A binder for this site on RusA, a Thermus enzyme that cuts DNA crossover junctions, has to satisfy several kinds of chemistry at once. The site combines the edge of a β-strand, helices on which leucines lie among charged residues, and loops rich in aspartate. Burying nonpolar surface is generally favorable, but any polar group that loses its water needs a new partner.

Target sequence: MANVLPRARSVALEATLPWPPSVNHYWAARGNGRYLAPHAQRWHKEAWATLRAAWRGKPMRGEVAVLVVLHPPDRRRRDLDNILKAVLDALVHAGVLQDDSQVAELHAVRREACRPGRVEIRVERL

Starting minibinder, 65 residues: RKEETVTMNLRKLDPNSPEYKEAEARYKELYAKYKESPSDELYGALFRLAFRLGKSSRAFSLPRR

Folding the sequences together gives this model.
Amino acid sequence: MANVLPRARSVALEATLPWPPSVNHYWAARGNGRYLAPHAQRWHKEAWATLRAAWRGKPMRGEVAVLVVLHPPDRRRRDLDNILKAVLDALVHAGVLQDDSQVAELHAVRREACRPGRVEIRVERL
Amino acid sequence: RKEETVTMNLRKLDPNSPEYKEAEARYKELYAKYKESPSDELYGALFRLAFRLGKSSRAFSLPRR
Repeated sequence: MANVLPRARSVALEATLPWPPSVNHYWAARGNGRYLAPHAQRWHKEAWATLRAAWRGKPMRGEVAVLVVLHPPDRRRRDLDNILKAVLDALVHAGVLQDDSQVAELHAVRREACRPGRVEIRVERL
Repeated sequence: RKEETVTMNLRKLDPNSPEYKEAEARYKELYAKYKESPSDELYGALFRLAFRLGKSSRAFSLPRR
């Protein structure tokens, strides 16, 4: 709603991550469990490094809003839910958040497909 | 830029609201369907509902089969 005042919120983190791997290449089955496929492991490692460089403190406490600007490398729109989950997982893994349940607002906007794909992330305390 | 398209705009529901009860019932319904016949469309719907219900995605992890 346009008349919801922006909270007196501070932008706590801004970061740009590479485009996450597709869901078909994100998990690998092995035995009775699932493991991250090698390229998903590499993505998470790069995401971790980028987020740790942007956030050195303890995990944020309290509710946050997350805005993700999607710069897809192609036009596959259905991948967006999995991409957003990967972004939230990366924020938790890097210690930016304690748990993604603290995300009270999640906003995603898509821009024109263009290589290389990437995601821009903003986390604001509420 | 003015040419961005909104893809998702989610907020957690008030647990005491009628909308929360509807989302909870919908989640249960779709979860049962997903267990019978997984699909990307059902996964996305469940992700969005789980978010609106305030569920942790770690507890929400659905098998992709």

All structures and binding effects here come from a computer model's assessment of the interface, not from measurement. Each variant is made from the working design, the best so far, and compared with it. Mutated residues are always the binder's, and the partners they touch are the target's.

Problem: Binder Thr5 pairs its strand backbone with target Arg110, while loop residue Ser57 hydrogen-bonds to target Asp100 through side chain and backbone. What does T5R+S57H do?

Solution: The variant ranks lower and is dropped. Arg5 keeps the pairing. His57 rests against target Lys85 but holds Asp100 by backbone alone, so the missing hydroxyl is a plausible cause.

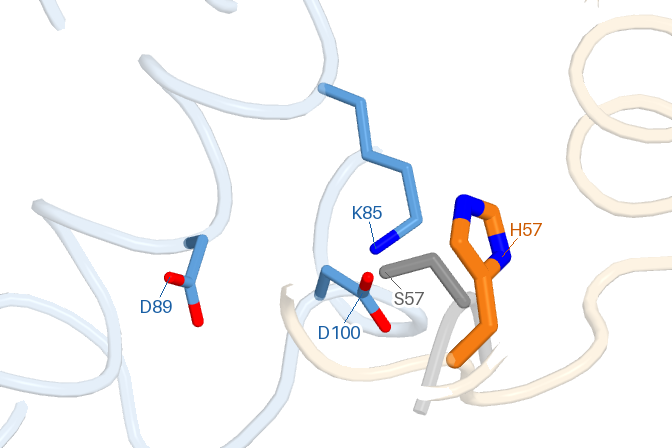
S57H, with the old side chain in gray, the new in orange, and target Lys85, Asp89 and Asp100 in blue. Only one of the repeated predictions is pictured each time, with dashes for its possible hydrogen bonds; the text follows the consensus of the predictions, so the two can differ.

Problem: Phe47, on the binder's second helix, lies against target Asp81, Leu84, Lys85 and Leu106. In the loops, Glu3 grazes target Glu112 and Ser56 hydrogen-bonds to target Asp99. How does E3A+F47E+S56D fare?

Solution: It ranks far lower, and the binder cannot be placed reliably. Carboxylates among leucines and beside an aspartate could both be costly.

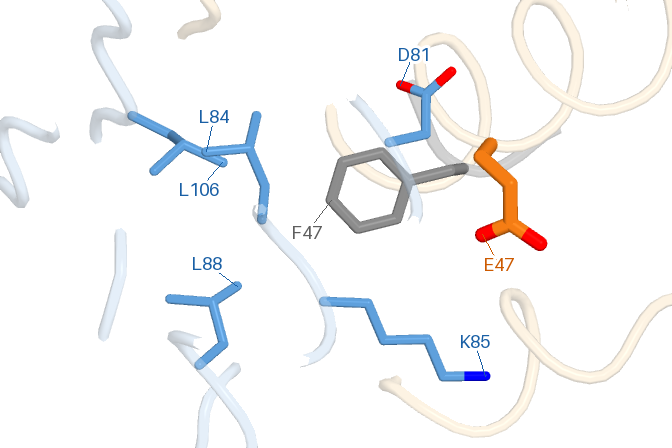
F47E with target Asp81, Leu84, Lys85, Leu88 and Leu106.

Problem: Binder strand residue Met8 touches target Leu84 and pairs with the Ala108 backbone; helical Tyr43 meets target Asn82. What follows from M8I+Y43F?

Solution: Predicted affinity is higher, and this becomes the working design. Ile8 adds packing against target Leu80 and Ala108, Phe43 reaches Lys85, and the neighboring strand bonds rearrange. Branched, nonpolar isoleucine likely suits a strand facing leucines, though either mutation could supply the gain.

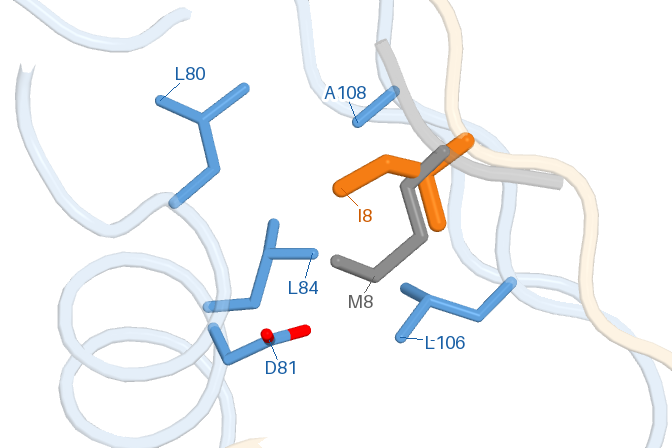
M8I among target Leu80, Leu84, Leu106 and Ala108.

Problem: Binder Ile8 now contacts target Leu80, Leu84 and Ala108, and Phe47 also reaches target Leu88. What happens with I8V+F47V?

Solution: The pair is predicted to destabilize the complex greatly. No trustworthy arrangement emerges; the smaller valines probably leave the leucine patch underfilled.

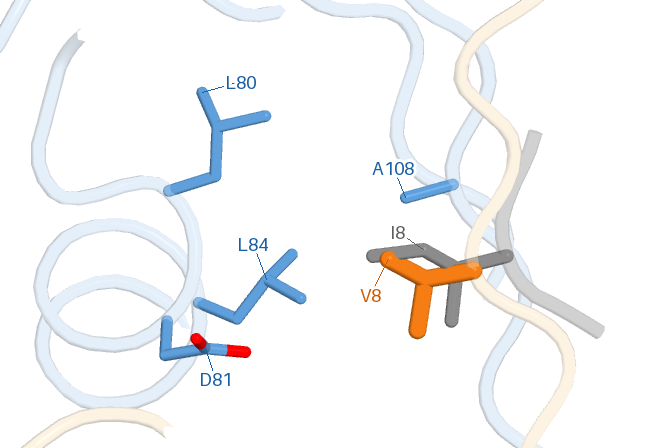
I8V near target Leu80, Asp81, Leu84 and Ala108.

Problem: Binder Thr7 skims target Ala108 and Val109, while Leu62, in the binder's tail, sits against target Val23, Tyr26 and Asn82. Where does T7W+L62Y rank?

Solution: Far lower. Trp7 leans on target Val109, and Tyr62 trades Val23 and Asn82 for Trp27 and Lys85. The rings may displace their surroundings, but these contacts do not explain so large a drop.

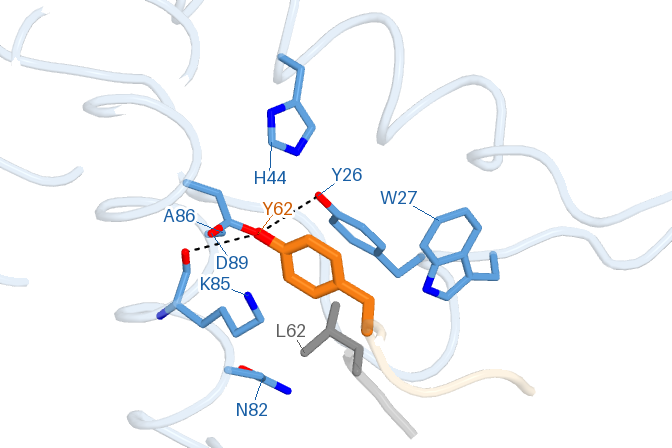
L62Y with target Tyr26, Trp27, Asn82 and Lys85.

Problem: Binder Glu3 touches target Glu112, helical Arg48 forms a salt bridge with target Asp81, and Ser61 in the tail hydrogen-bonds to target Arg34. What is the effect of E3Q+R48E+S61D?

Solution: Predicted affinity is about the same, so the working design stands. Gln3 makes only faint contact, Glu48 faces the like charge of Asp81, and Asp61 forms a salt bridge with Arg34. The electrostatic gain and loss may cancel.

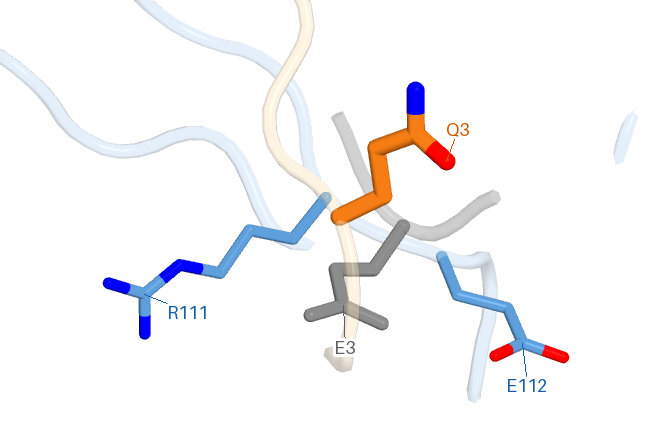
E3Q beside target Arg111 and Glu112.

Problem: Just past the binder's strand, Lys12 forms a salt bridge with target Glu63 and bonds to the backbones of Ser101 and Ala104. Binder Leu62 and Pro63 both touch target Val23. How does K12I+L62I+P63I compare?

Solution: It ranks lower. Ile12 retains only Ala104, and neither tail isoleucine finds a lasting partner. Losing the lysine's amino group, the tail packing, or both could account for this.

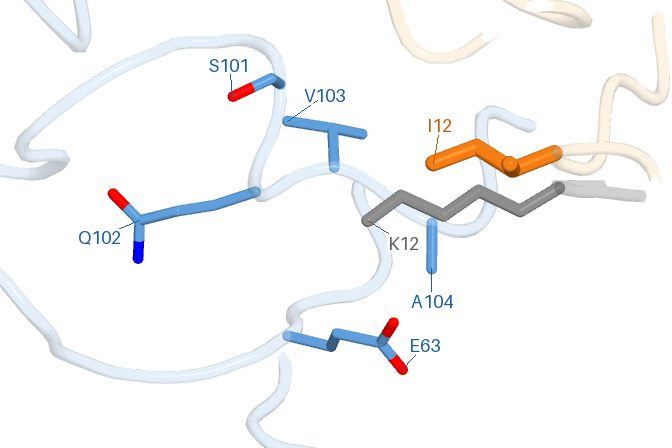
K12I with target Glu63, Ser101 and Ala104.

Problem: Binder Phe43 rests on target Asn82 and Lys85, and loop residue Phe60 brushes the same lysine. What comes of F43L+F60Y?

Solution: Predicted affinity falls. Leu43 keeps its partners and Tyr60 settles against Lys85, but binder Lys12 loses its backbone bond to target Ala104, and binder Ser56 its bond to Asp100. A shift of the whole binder may outweigh new bonds to Asn82.

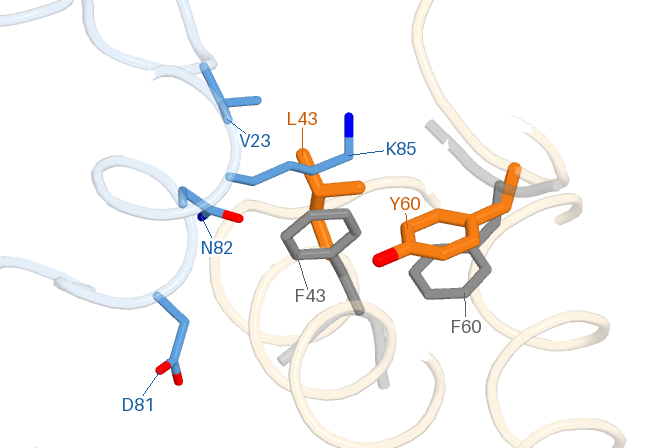
F43L+F60Y near target Val23, Asp81, Asn82 and Lys85.

Problem: Phe51, a helical turn from binder Phe47, covers target Val103 through Leu106; Glu3 still touches target Glu112. What does E3N+F51M do?

Solution: It is predicted to stabilize the complex, and both mutations are kept. Met51 contacts target Leu88 and Leu106, while Asn3 only grazes the surface. Flexible methionine may fit between the leucines better than a rigid ring, although its effect is not isolated.

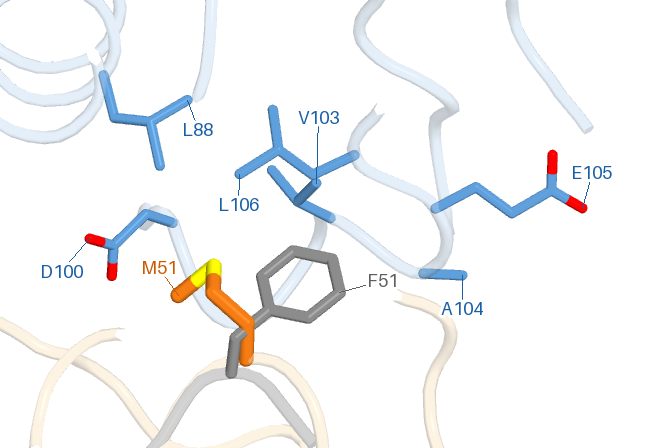
F51M with target Leu88, Val103, Ala104, Glu105 and Leu106.

Problem: Binder Thr5 and Thr7 pair with the backbones of target Arg110 and Ala108, and Phe47 occupies the leucine patch. How does T5Y+T7I+F47V fare?

Solution: The variant ranks far lower, with no dependable binding geometry. F47V, shared with an earlier steep loss, is the likeliest cause, but the strand mutations may contribute.

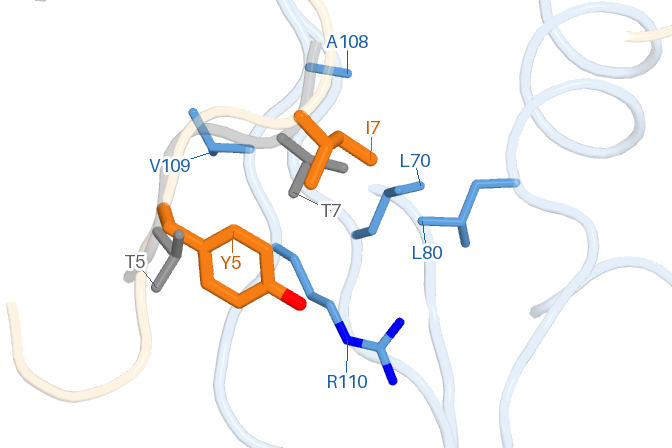
T5Y+T7I along target Leu80, Ala108, Val109 and Arg110.

Problem: On the binder's strand, Asn9 hydrogen-bonds to target His107, while Ser57 now bonds to target Lys85 and Asp100. What follows from N9S+S57T?

Solution: This variant ranks higher and becomes the working design. The hydrogen bonds survive, and Thr57 adds packing against Asp100. Unlike histidine, threonine keeps the hydroxyl while adding bulk, which may explain the gain; Ser9 could also help.

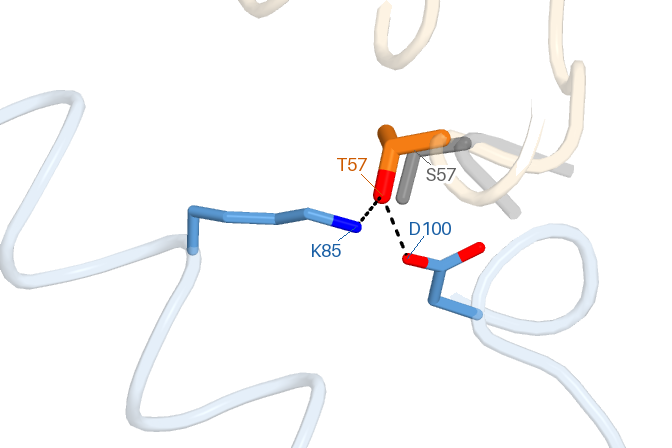
S57T beside target Lys85 and Asp100.

Problem: Binder Phe47 and Met51 share target Leu88 and Leu106, and Pro63 touches target Val23. What happens with F47V+M51F+P63R?

Solution: Predicted affinity is far lower. Val47 merely brushes Asp81, Phe51 returns to the target's strand, and Arg63 skims Trp27 and Arg34. Neither helix position now reaches Leu88, suggesting that the nonpolar center has been hollowed out.

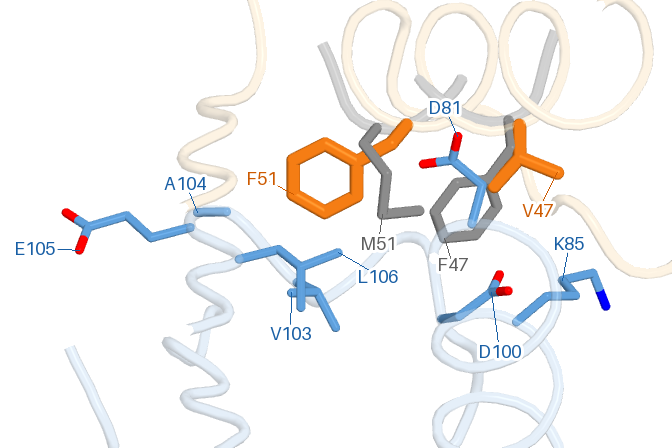
F47V+M51F with target Asp81, Lys85, Val103 and Leu106.

Problem: Binder Arg11 forms a salt bridge with target Glu105 but also lies near target Arg9. Binder Arg64 has no regular partner. Where does R11E+R64M rank?

Solution: About level, so it is not adopted. Glu11 still lies against Glu105 despite their like charges, and Met64 grazes target Trp27. Relief of the repulsion from Arg9 may offset the lost bridge, or the bridge may be worth little.

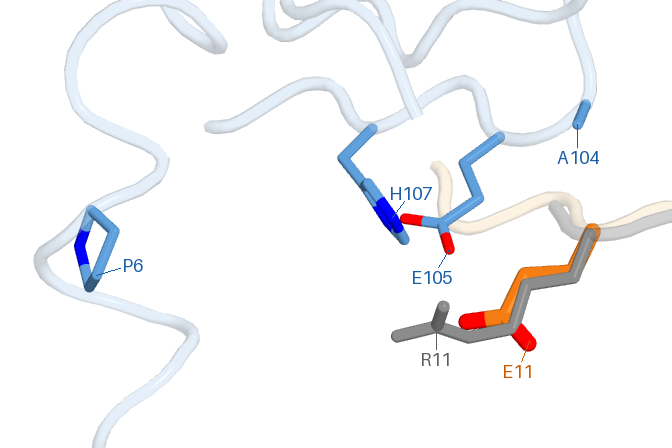
R11E near target Pro6, Ala104, Glu105 and His107.

Problem: Binder Val6 lightly touches target Ala108 and Val109, while Phe47 spans target Leu84, Leu88 and Leu106. What is the effect of V6A+F47M?

Solution: The mutations are predicted to destabilize the complex. Ala6 remains peripheral, and Met47 keeps Asp81 and Lys85 but loses the leucines. Nonpolar character alone seems insufficient here without the ring's breadth.

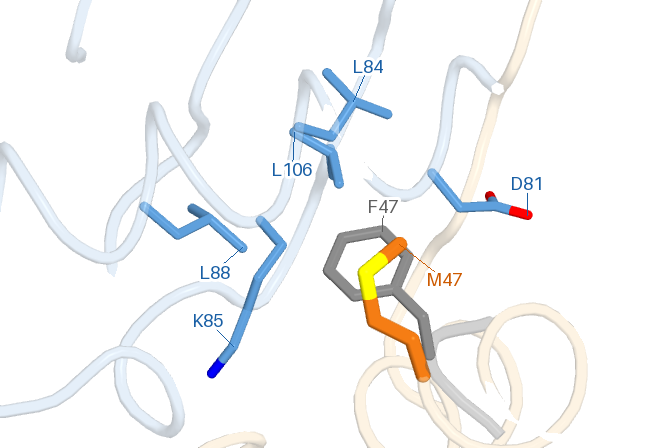
F47M with target Asp81, Leu84, Lys85, Leu88 and Leu106.

Problem: Binder Phe43 contacts target Asp81, Asn82 and Lys85, loop residue Arg58 forms a salt bridge with target Asp99, and terminal Arg65 skims target Val23 and Asn24. How does F43L+R58T+R65F compare?

Solution: It ranks lower. Leu43 scarcely reaches Asn82, and Thr58 cannot form the bridge. New packing of Phe65 against target His44 and Asp89 apparently fails to compensate.

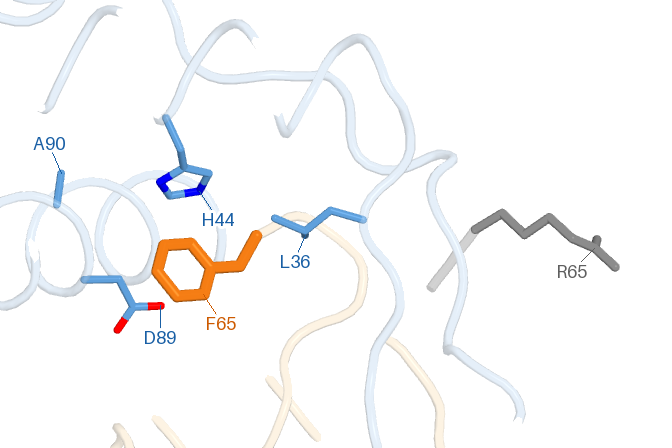
R65F, with the old binder laid onto the new pose, near target Leu36, His44, Asp89 and Ala90.

Problem: Glu24, on the binder's first helix, and Ser61 currently lack persistent partners, and Phe60 brushes target Lys85. What comes of E24Y+F60L+S61N?

Solution: Predicted affinity rises, and all three mutations carry forward. Asn61 rests on target Trp27, hydrogen-bonds to Lys85, and uses its backbone to bond to Arg34. Its longer, polar side chain is the likeliest contributor, since Tyr24 and Leu60 make no sustained contact, though they could act indirectly.

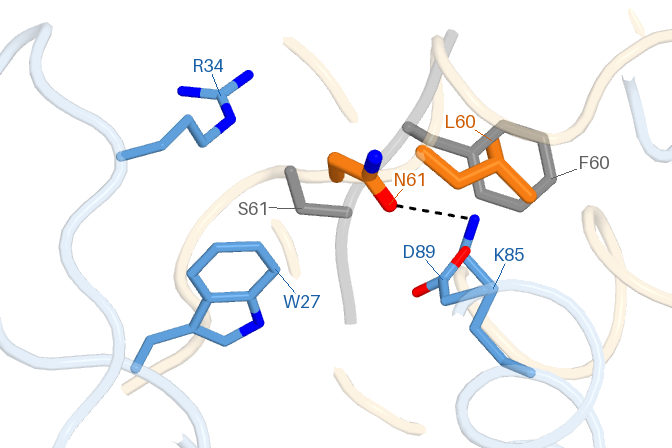
F60L+S61N with target Trp27, Arg34, Lys85 and Asp89.

Problem: Binder Phe47 still sits among the target's leucines, and loop residue Lys55 grazes target Asp100 and Ser101. What does F47Y+K55R do?

Solution: The variant ranks lower. Arg55 behaves much like the lysine, while Tyr47 keeps the ring's other partners but loses Leu88. A hydroxyl is probably hard to accommodate in this nonpolar spot.

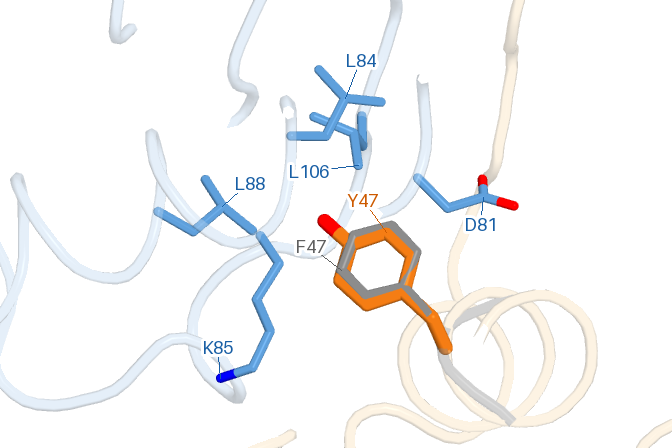
F47Y with target Asp81, Leu84, Lys85, Leu88 and Leu106.

Problem: Binder Val6 makes glancing contact with target Ala108 and Val109, as loop residue Gly54 does with target Ser101. How does V6I+G54A fare?

Solution: Predicted affinity hardly moves, and the working design stays. Ile6 fits more closely against Val109, while Ala54 remains marginal. Extra carbon at these edges seems to add little.

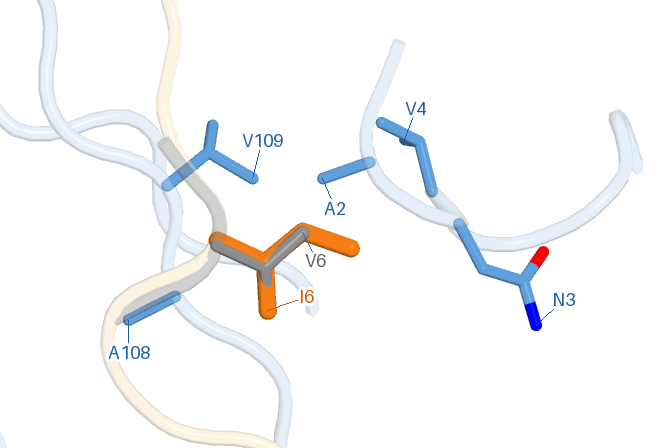
V6I near target Ala2, Asn3, Val4, Ala108 and Val109.

Problem: At opposite ends of the binder's strand, Glu4 forms a salt bridge with target Arg111, and Arg11 with target Glu105. Where does E4K+R11K rank?

Solution: It roughly ties the working design and is not kept. The bridges disappear and Lys4 faces a like charge, yet each lysine still lies against the target. These ion pairs may contribute little because water competes for them.

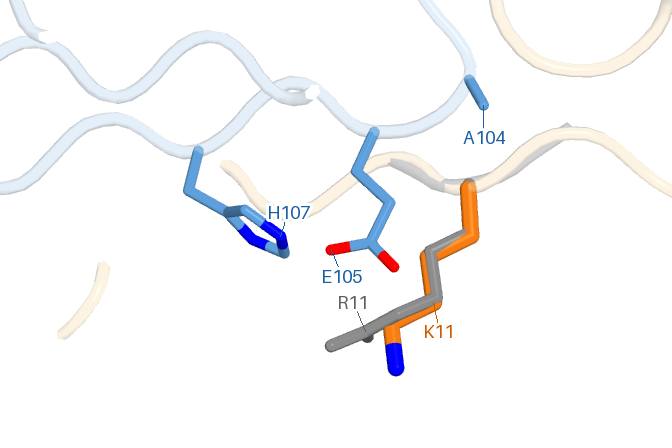
R11K beside target Ala104, Glu105 and His107.

The best design overall carries E3N+M8I+N9S+E24Y+Y43F+F51M+S57T+F60L+S61N. It ranks far higher than the start, and its interface is predicted with confidence.

Final sequence: RKNETVTISLRKLDPNSPEYKEAYARYKELYAKYKESPSDELFGALFRLAMRLGKSTRALNLPRR

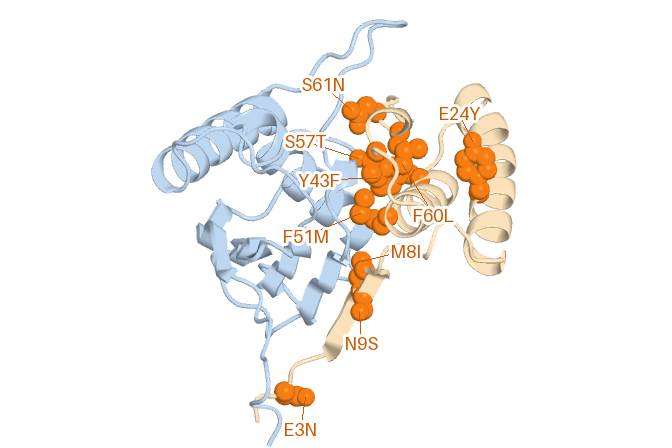
The whole final complex, with the target in pale blue, the binder in pale orange, and side chains that differ from the start as orange spheres.

Because mutations always came in groups, the preferences of single positions are inferences. The predictions favor a binder strand that pairs its backbone with the target from Ala104 to Arg110, beside a helix that covers the target's leucines. Binder Phe47 appears central: every variant with glutamate, valine, methionine or tyrosine there ranks lower, and those with glutamate or valine far lower. Around it, the favored binder residues are a branched, nonpolar Ile8 against target Leu80 and Leu84, a flexible Met51 against target Leu88 and Leu106, and an aromatic Phe43 over target Asn82 and Lys85.

At the polar rim, the predictions favor a small hydroxyl side chain at binder position 57 for target Lys85 and Asp100, an amide at 61 for target Trp27 and Lys85, and a hydrogen-bonding residue at 9 for target His107. They also lean toward positive charges at binder positions 12 and 58, facing target Glu63 and Asp99, whereas the salt bridges at 4 and 11 look dispensable. They disfavor shrinking or adding polarity to binder position 47, replacing the ring at 43 with leucine, and putting large rings at 7 and 62 together.